# A helical minibinder against a head decoration protein

The target is a head decoration protein from Pectinatus frisingensis, or possibly one domain of it: MSIRDTVTGVSYDALIADSSVPALTKIVTLTAGQGILARGTILGITTSTGNAVVVKTGATDGSAAANCILADDNVDTTNAAVNATAYVSGVFTRDLLTVSTGDTVAVHEEELRDKSIYLTKISQ

The starting binder has 65 residues: QSNREREEERRALQALLRDLQQELRDYIREGERAGYPEGSQPYREWMAGIRIIQRYIARVQRLLQ

Predicted structure:
Amino acid sequence: MSIRDTVTGVSYDALIADSSVPALTKIVTLTAGQGILARGTILGITTSTGNAVVVKTGATDGSAAANCILADDNVDTTNAAVNATAYVSGVFTRDLLTVSTGDTVAVHEEELRDKSIYLTKISQ
Amino acid sequence: QSNREREEERRALQALLRDLQQELRDYIREGERAGYPEGSQPYREWMAGIRIIQRYIARVQRLLQ
């Protein structure tokens, strides 16, 4: 990601709620077999591989702990691992974050806050 | 409206709690069936996994208060 793209990437689309905390990024490797992942998916890191998966409450492989938020949209991991950009800081709209069916964003909010990733409710 | 959103969140948390409690039972059973020697690395990892699931159960219970 170029420095200009990073600045543009913090422009005020709906997922990024404001710029009071810069929305910094890293590159993650998304594990194969997770289907098509949307921008705003909360990711955990599997300790054995260092690869990113959709966060899953109660997982024992390290991926229960929310680590970052997927920045790229429509990332298709179905047949192969994919490198993608993920946010490691910033202020995000709670209602636009994605977790797996059966999981909740609320369970992960403190984990995200500990990493300088803050959630806010869309006003109005 | 706000009561509807709170009620939906509560139902989701209750469903998650039930799923975690079942997962804990299954995880314990799987480790018991595996028979890891006490003091081994797999045994310690299994015990750590139990603690992880228990911590999430407690967190969901707190959110339901």

The site on the target includes the loop residues Thr57 to Thr60, Ala64, Ala65, Gly102 to Thr104 and Lys121, along with the helical residues Ala106, Val107, Glu110 and Glu111. The binder faces it with two helices. All structures and binding effects here are computed, and none has been tested by experiment.

Each round changes the incumbent, the best design so far, and is judged against it. Changed residues always belong to the binder.

## Helix 2 and the target's loop around Gly58

Problem: Round 1 makes Tyr56Lys in helix 2. What happens when a flexible, positive side chain replaces an aromatic one?

Solution: Computed binding goes down sharply. Tyr56 rests against the target's Thr57, Gly58, Ala64, Val107 and Glu111, and forms hydrogen bonds to Glu111 and the Ala64 backbone. Lysine could in principle pair with the glutamate, but the variant cannot be placed reliably. Charge apparently does not substitute for a rigid ring with a polar tip.

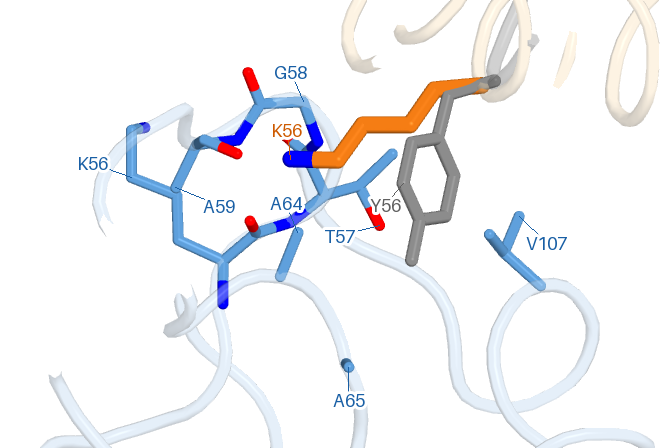
Tyr56Lys is overlaid on the earlier pose near the target's Thr57, Gly58, Ala64 and Val107, with the old side chain gray, the new one orange and target residues blue. In every panel, a dashed line is a polar contact in that particular model; a bond that most other predictions lack is treated as absent in the text.

Problem: Round 2 makes Ile53Leu, also in helix 2. Does it matter where a side chain branches?

Solution: This change is expected to enhance affinity. Isoleucine touches the target's Thr60, while leucine, which branches farther from the backbone, reaches Gly58 as well. Glycine leaves the loop's backbone accessible, so closer packing may explain the gain. The Leu53 design becomes the incumbent.

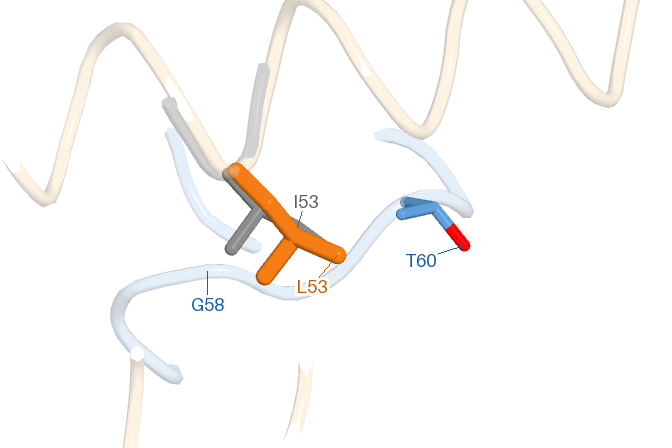
Ile53Leu is shown with the target's Gly58 and Thr60.

## The binding face and its margins

Problem: Round 3 makes Arg33Glu in helix 1. What does reversing this charge do?

Solution: Computed binding stays about level. Neither side chain makes lasting contact with the target, so there is no direct pairing to gain or lose. Arg33 stays.

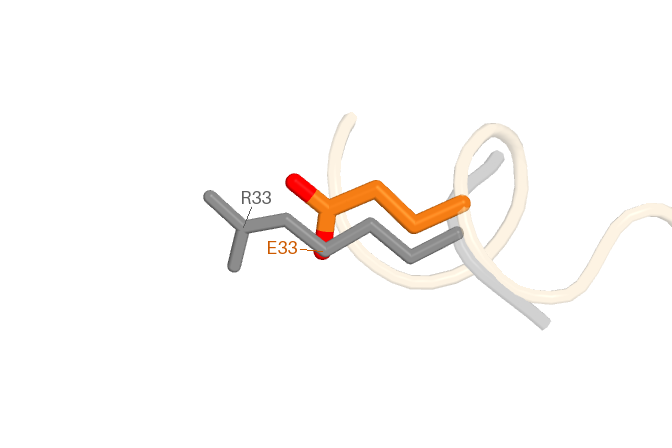
Arg33Glu is shown with no target residue close enough to draw.

Problem: Round 4 makes Arg44Gln in helix 2. How does the design respond to losing a positive charge here?

Solution: Little change in affinity is expected. Arginine and glutamine both sit clear of the target, which probably explains the indifference. The incumbent keeps Arg44.

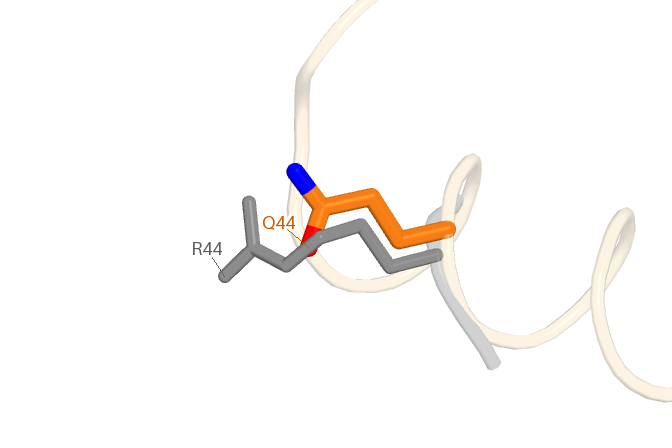
Arg44Gln is shown without any target residue in range.

Problem: Round 5 makes Tyr56Trp + Ala58Gln. How do larger side chains fare in helix 2?

Solution: The pair is expected to reduce affinity greatly. Tryptophan still lies against the target's Thr57, Gly58, Ala64 and Val107 and adds His108, but it loses tyrosine's hydrogen bonds and the packing against Glu111. At the target's Thr60, the binder's Ile52 comes into contact and Tyr27 drops away. Position 58 stays off the target, so tryptophan is the likelier cause, although the changes are not separated.

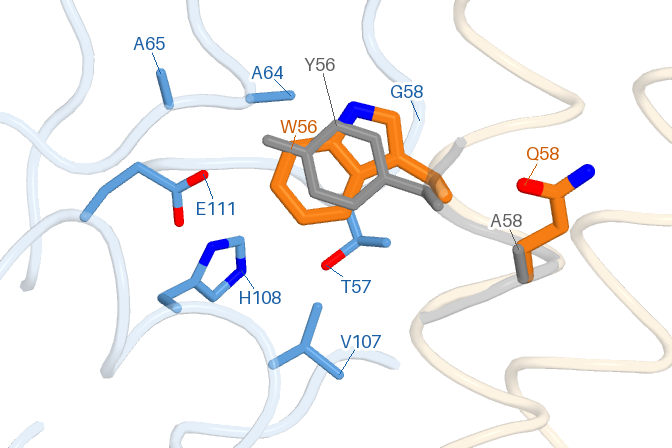
Tyr56Trp + Ala58Gln is shown with the target's Thr57, Gly58, Ala64, Val107, His108 and Glu111.

Problem: Round 6 makes Asp19Ser in helix 1. What follows from trading an acid for a small neutral side chain?

Solution: Computed binding hardly moves. Neither residue engages the target consistently, and the incumbent keeps Asp19.

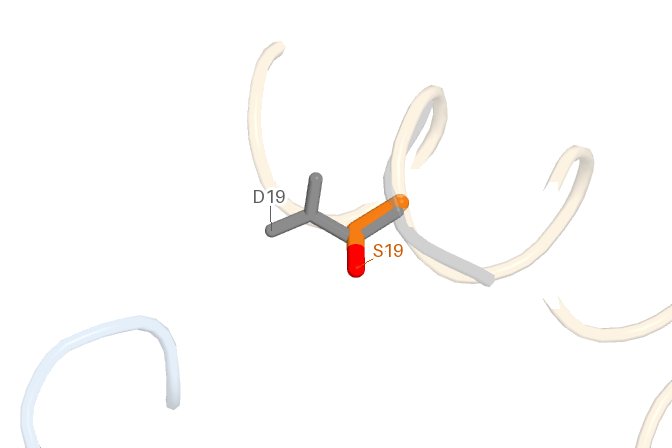
Asp19Ser is shown with no target residue near enough to appear.

Problem: Round 7 makes Glu9Pro + Leu53Gln, one change in each helix. What is their joint effect?

Solution: Computed binding falls steeply, and no dependable complex emerges. Glu9 only grazes the target's Ala106, but proline lacks a backbone NH and may disrupt helix 1. Glutamine puts a polar amide where leucine meets the target's Gly58 and Thr60. Either change could be responsible.

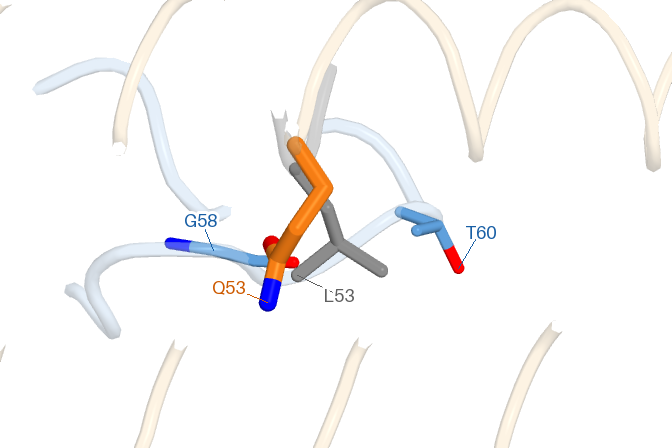
Leu53Gln is overlaid on the earlier pose beside the target's Gly58 and Thr60.

## Around the target's Thr57, Thr60 and Ala64

Problem: Round 8 makes Tyr56Phe. What does removing a single hydroxyl do?

Solution: It is expected to reduce affinity drastically. Phenylalanine keeps the ring but cannot form hydrogen bonds to the target's Glu111 and Ala64 backbone, and its position on the target is uncertain. So small a difference suggests that the hydroxyl is central to holding the binder in place.

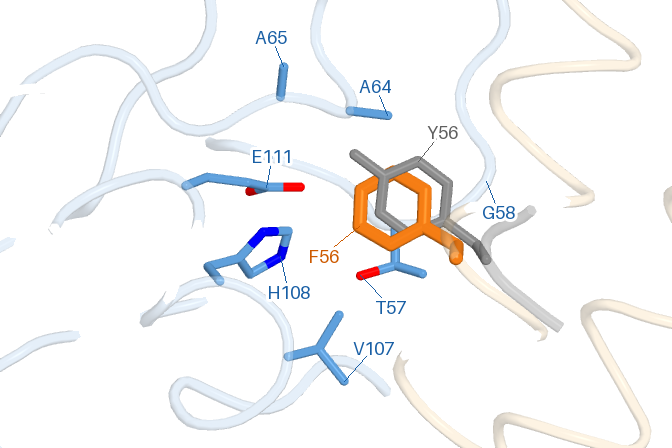
Tyr56Phe is shown with the target's Thr57, Gly58, Ala64, Val107 and Glu111.

Problem: Round 9 makes Tyr56Asn + Leu63Ala. How do smaller side chains fare in helix 2?

Solution: Computed binding drops a long way, leaving no reliable pose. Asparagine can form hydrogen bonds but is probably too short to reach tyrosine's partners. Alanine removes most of the side chain that covers the target's Ala106 and Val107. The other results at position 56 make asparagine a suspect, while alanine's share is unknown.

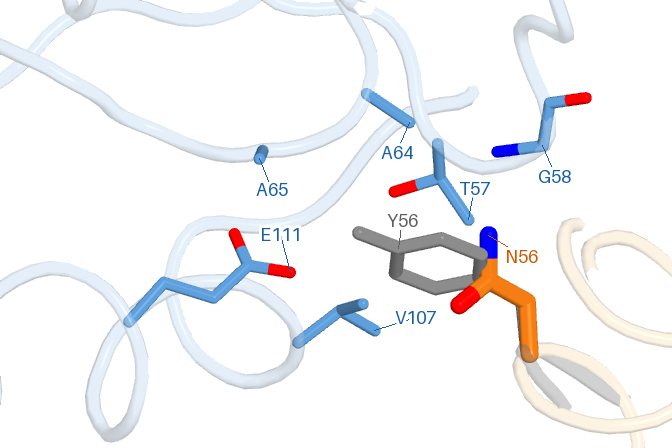
Tyr56Asn is overlaid on the earlier pose near the target's Thr57, Gly58, Ala64, Val107 and Glu111.

Problem: Round 10 makes Leu20Val + Tyr27Trp in helix 1. What happens when one side chain shrinks and another grows?

Solution: Together they are expected to reduce affinity severely. In the incumbent, Leu20 leans on the target's Thr57 and Tyr27 on Thr60, whereas the variant has no trustworthy placement. Valine is shorter and less suited to a helix, and tryptophan may crowd the loop, but their effects cannot be told apart.

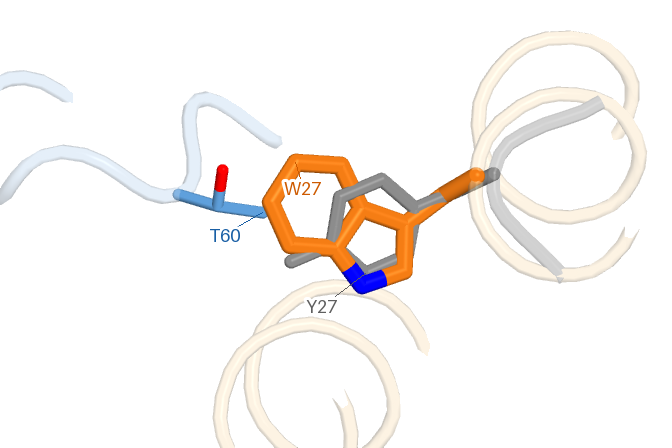
Tyr27Trp is overlaid on the earlier pose next to the target's Thr60.

## The target's helix and nearby loops

Problem: Round 11 makes Arg59Leu in helix 2. What does a nonpolar side chain do here?

Solution: Computed binding goes down heavily. Arg59 packs against the target's Val107, Glu110 and Glu111, forms salt bridges with the glutamates and donates a hydrogen bond to the Val107 backbone. Leucine offers none of that polar chemistry, which probably explains why the model cannot settle on a pose.

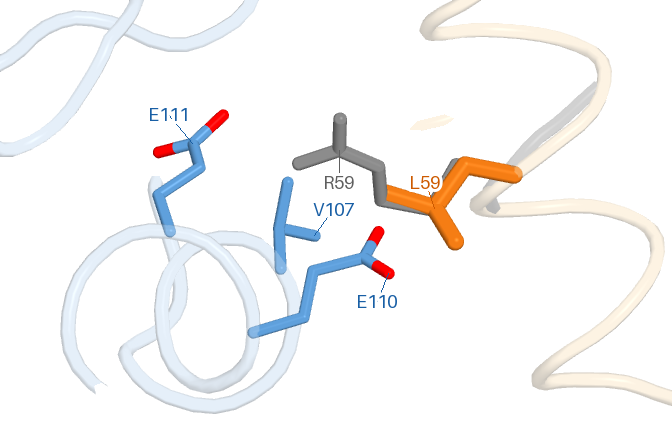
Arg59Leu is overlaid on the earlier pose with the target's Val107, Glu110 and Glu111.

Problem: Round 12 makes Leu13Tyr in helix 1. How does an aromatic ring fare at this position?

Solution: A large loss of affinity is predicted. Leu13 only brushes the target's Thr104 and Val107, yet the tyrosine variant has no dependable pose. Such light contacts do not explain the result. Leucine's size and shape may suit a tight space or support the binder's own fold.

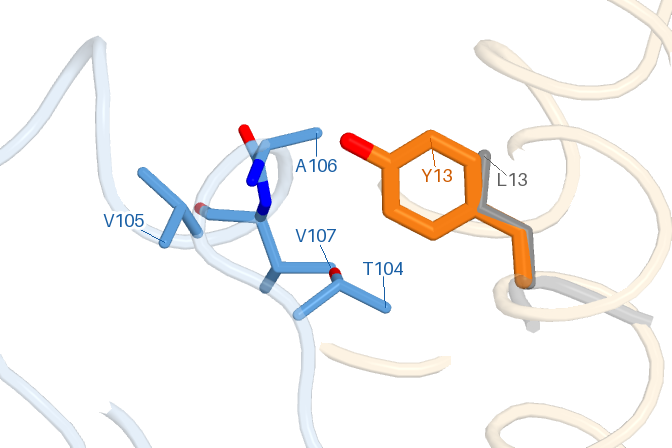
Leu13Tyr is overlaid on the earlier pose beside the target's Thr104 to Val107.

Problem: Round 13 makes Glu5Leu + Leu13Ala. How does the design take these changes early in helix 1?

Solution: Computed binding is far lower, and the complex is uncertain. Glu5 forms a salt bridge with the target's Lys121, though it also lies near the like-charged Asp95. Leucine removes both the attraction and the repulsion, while alanine may leave a gap near the target's Thr104 and Val107. Neither change can be blamed alone.

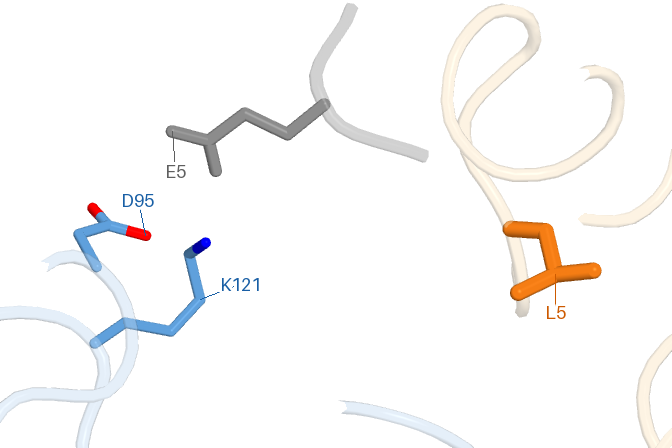
Glu5Leu is overlaid on the earlier pose with the target's Asp95 and Lys121.

Problem: Round 14 makes Arg59Gly. What happens without a side chain here?

Solution: Computed binding plunges, with no convincing placement. Glycine gives up all of arginine's side-chain contacts with the target's Val107, Glu110 and Glu111, and may loosen helix 2. Since leucine favors helices and also fares badly, the missing charge and hydrogen bonding are the likelier common cause.

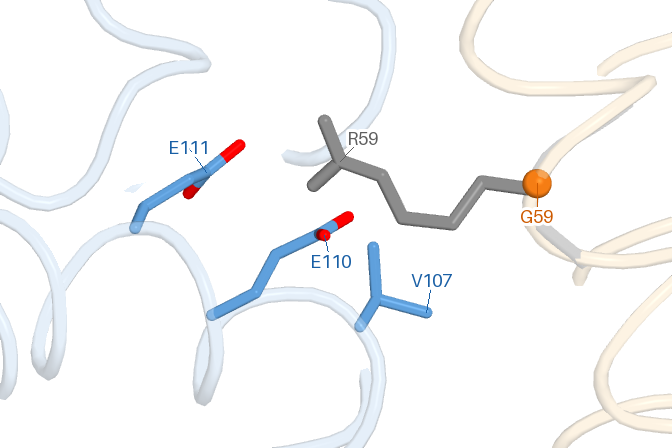
Arg59Gly is overlaid on the earlier pose near the target's Val107, Glu110 and Glu111.

## Across the site, from Thr57 to Val107

Problem: Round 15 makes Leu20Phe in helix 1. What does extra nonpolar bulk do?

Solution: Phenylalanine is expected to reduce affinity substantially. Leucine sits against the target's Thr57, but the variant cannot be positioned with confidence. Together with the valine in round 10, which had a companion change, this suggests that shape matters here beyond being nonpolar.

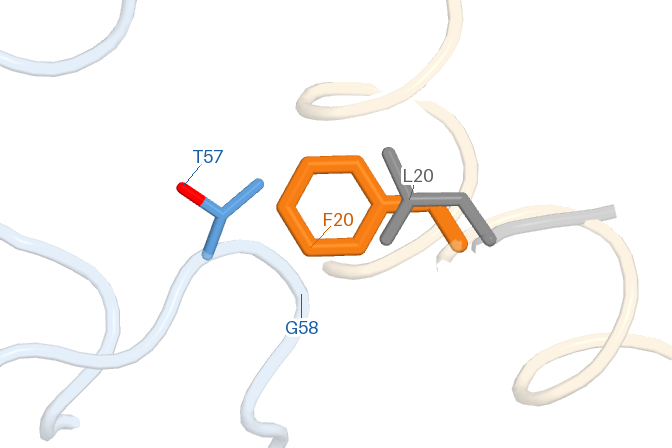
Leu20Phe is overlaid on the earlier pose by the target's Thr57 and Gly58.

Problem: Round 16 makes Tyr56Leu. How does an aliphatic side chain compare with the ring?

Solution: Computed binding goes down by a wide margin, and the pose is unresolved. Leucine has neither tyrosine's reach nor a group that can bond to the target's Ala64 backbone and Glu111. Every replacement tried here lacks a hydroxyl at the end of a ring, so that combination appears to be what the site favors.

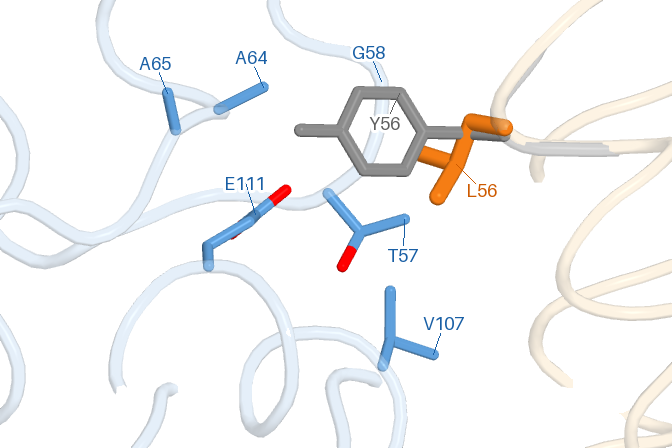
Tyr56Leu is overlaid on the earlier pose among the target's Thr57, Gly58, Ala64, Val107 and Glu111.

Problem: Round 17 makes Leu13Lys + Leu63Phe. What comes of a charge in helix 1 and a ring in helix 2?

Solution: The combination is expected to reduce affinity dramatically, and it yields no reliable complex. Lysine brings charge to a spot bordering the target's Thr104 and Val107. Phenylalanine may be too bulky where Leu63 meets the target's Ala106 and Val107. Position 13 has already proved sensitive, so the loss says little about Phe63 itself.

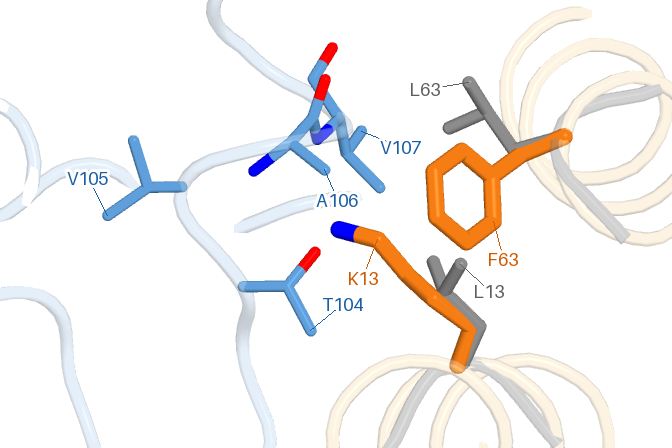
Leu13Lys + Leu63Phe is overlaid on the earlier pose with the target's Thr104 to Val107.

Problem: Round 18 makes Asp19Ser + Leu53Ile, revisiting a change in helix 1 and restoring the starting residue in helix 2. What do they do together?

Solution: Computed binding goes up, and this design becomes the incumbent. Ser19 makes no lasting contact with the target, while Ile53 keeps Thr60 and gives up Gly58. The contacts do not explain the gain. Leucine comes out ahead in round 2 and serine makes little difference in round 6, so the two positions may depend on each other, or the predictions may vary. Either way, the Gly58 contact is not a dependable advantage.

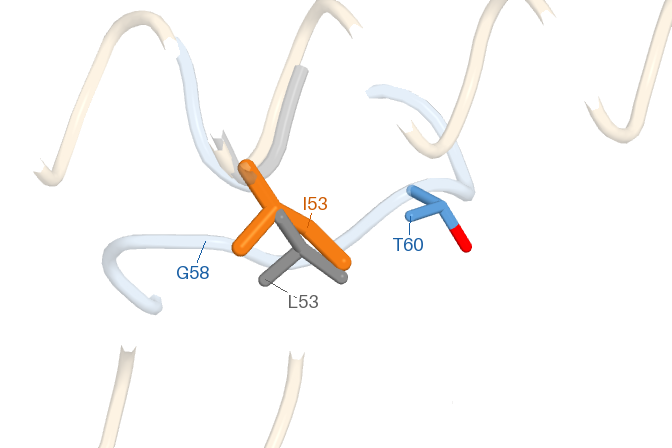
Leu53Ile is shown with the target's Gly58 and Thr60.

Problem: Round 19 makes Leu16Ile in helix 1. What does moving the branch toward the backbone do here?

Solution: It is expected to reduce affinity. Leucine contacts the target's Thr57, whereas isoleucine meets Gly102, Asp103 and Thr104 instead. The binder's Tyr56 also loses its packing against the target's Glu111. The new contacts apparently do not make up for those lost, and Leu16 stays.

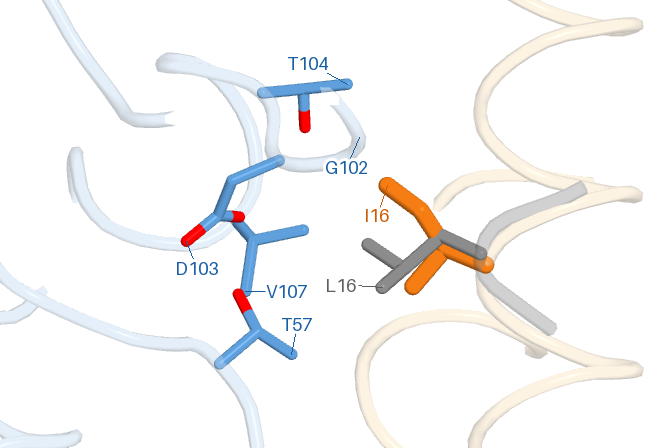
Leu16Ile is shown with the target's Thr57, Gly102, Asp103, Thr104 and Val107.

## The whole interface

The best design overall comes from round 18: QSNREREEERRALQALLRSLQQELRDYIREGERAGYPEGSQPYREWMAGIRIIQRYIARVQRLLQ

With position 53 back to isoleucine, it differs from the start only by Asp19Ser. Its computed binding is nevertheless far better, and its interface is modeled with confidence. The binder's Leu13 now packs against the target's Thr104, and Arg59 reaches Glu110 as well as Glu111. Ser19 has no steady contact of its own, so any effect is presumably indirect.

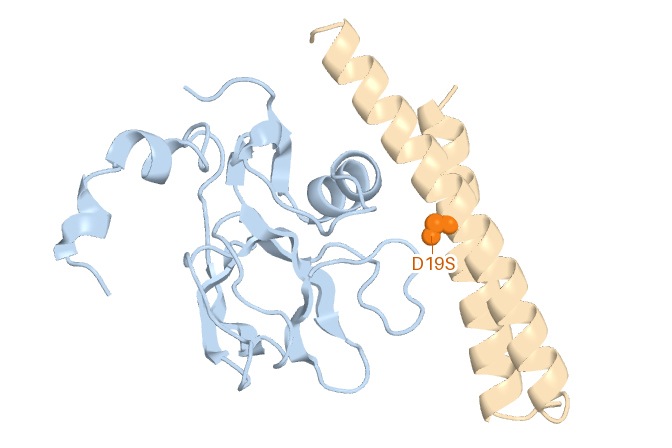
The final complex is shown with the target pale blue, the binder pale orange and the side chain that differs from the start as orange spheres.

For this target, the predictions favor two anchors on the binder's helix 2. Tyr56 supplies a ring that fits among the target's Thr57, Gly58, Ala64 and Val107, with a hydroxyl for Glu111 and the Ala64 backbone. Arg59 supplies a long, positive side chain for the target's Glu110, Glu111 and Val107 backbone.

Around these anchors, the predictions favor medium-sized aliphatic side chains: Leu13 by the target's Thr104, Leu16 and Leu20 on Thr57, and isoleucine or leucine at position 53 on Thr60, with isoleucine preferred alongside Ser19. The binder's Glu5, Tyr27 and Leu63 also contact the target and are reasonable to keep, though each is changed only in combination. Positions 33 and 44 tolerate the polar replacements tried.

The predictions argue against replacing either anchor, even with a close relative such as phenylalanine for tyrosine, against aromatic bulk at positions 13 and 20, and against isoleucine at position 16.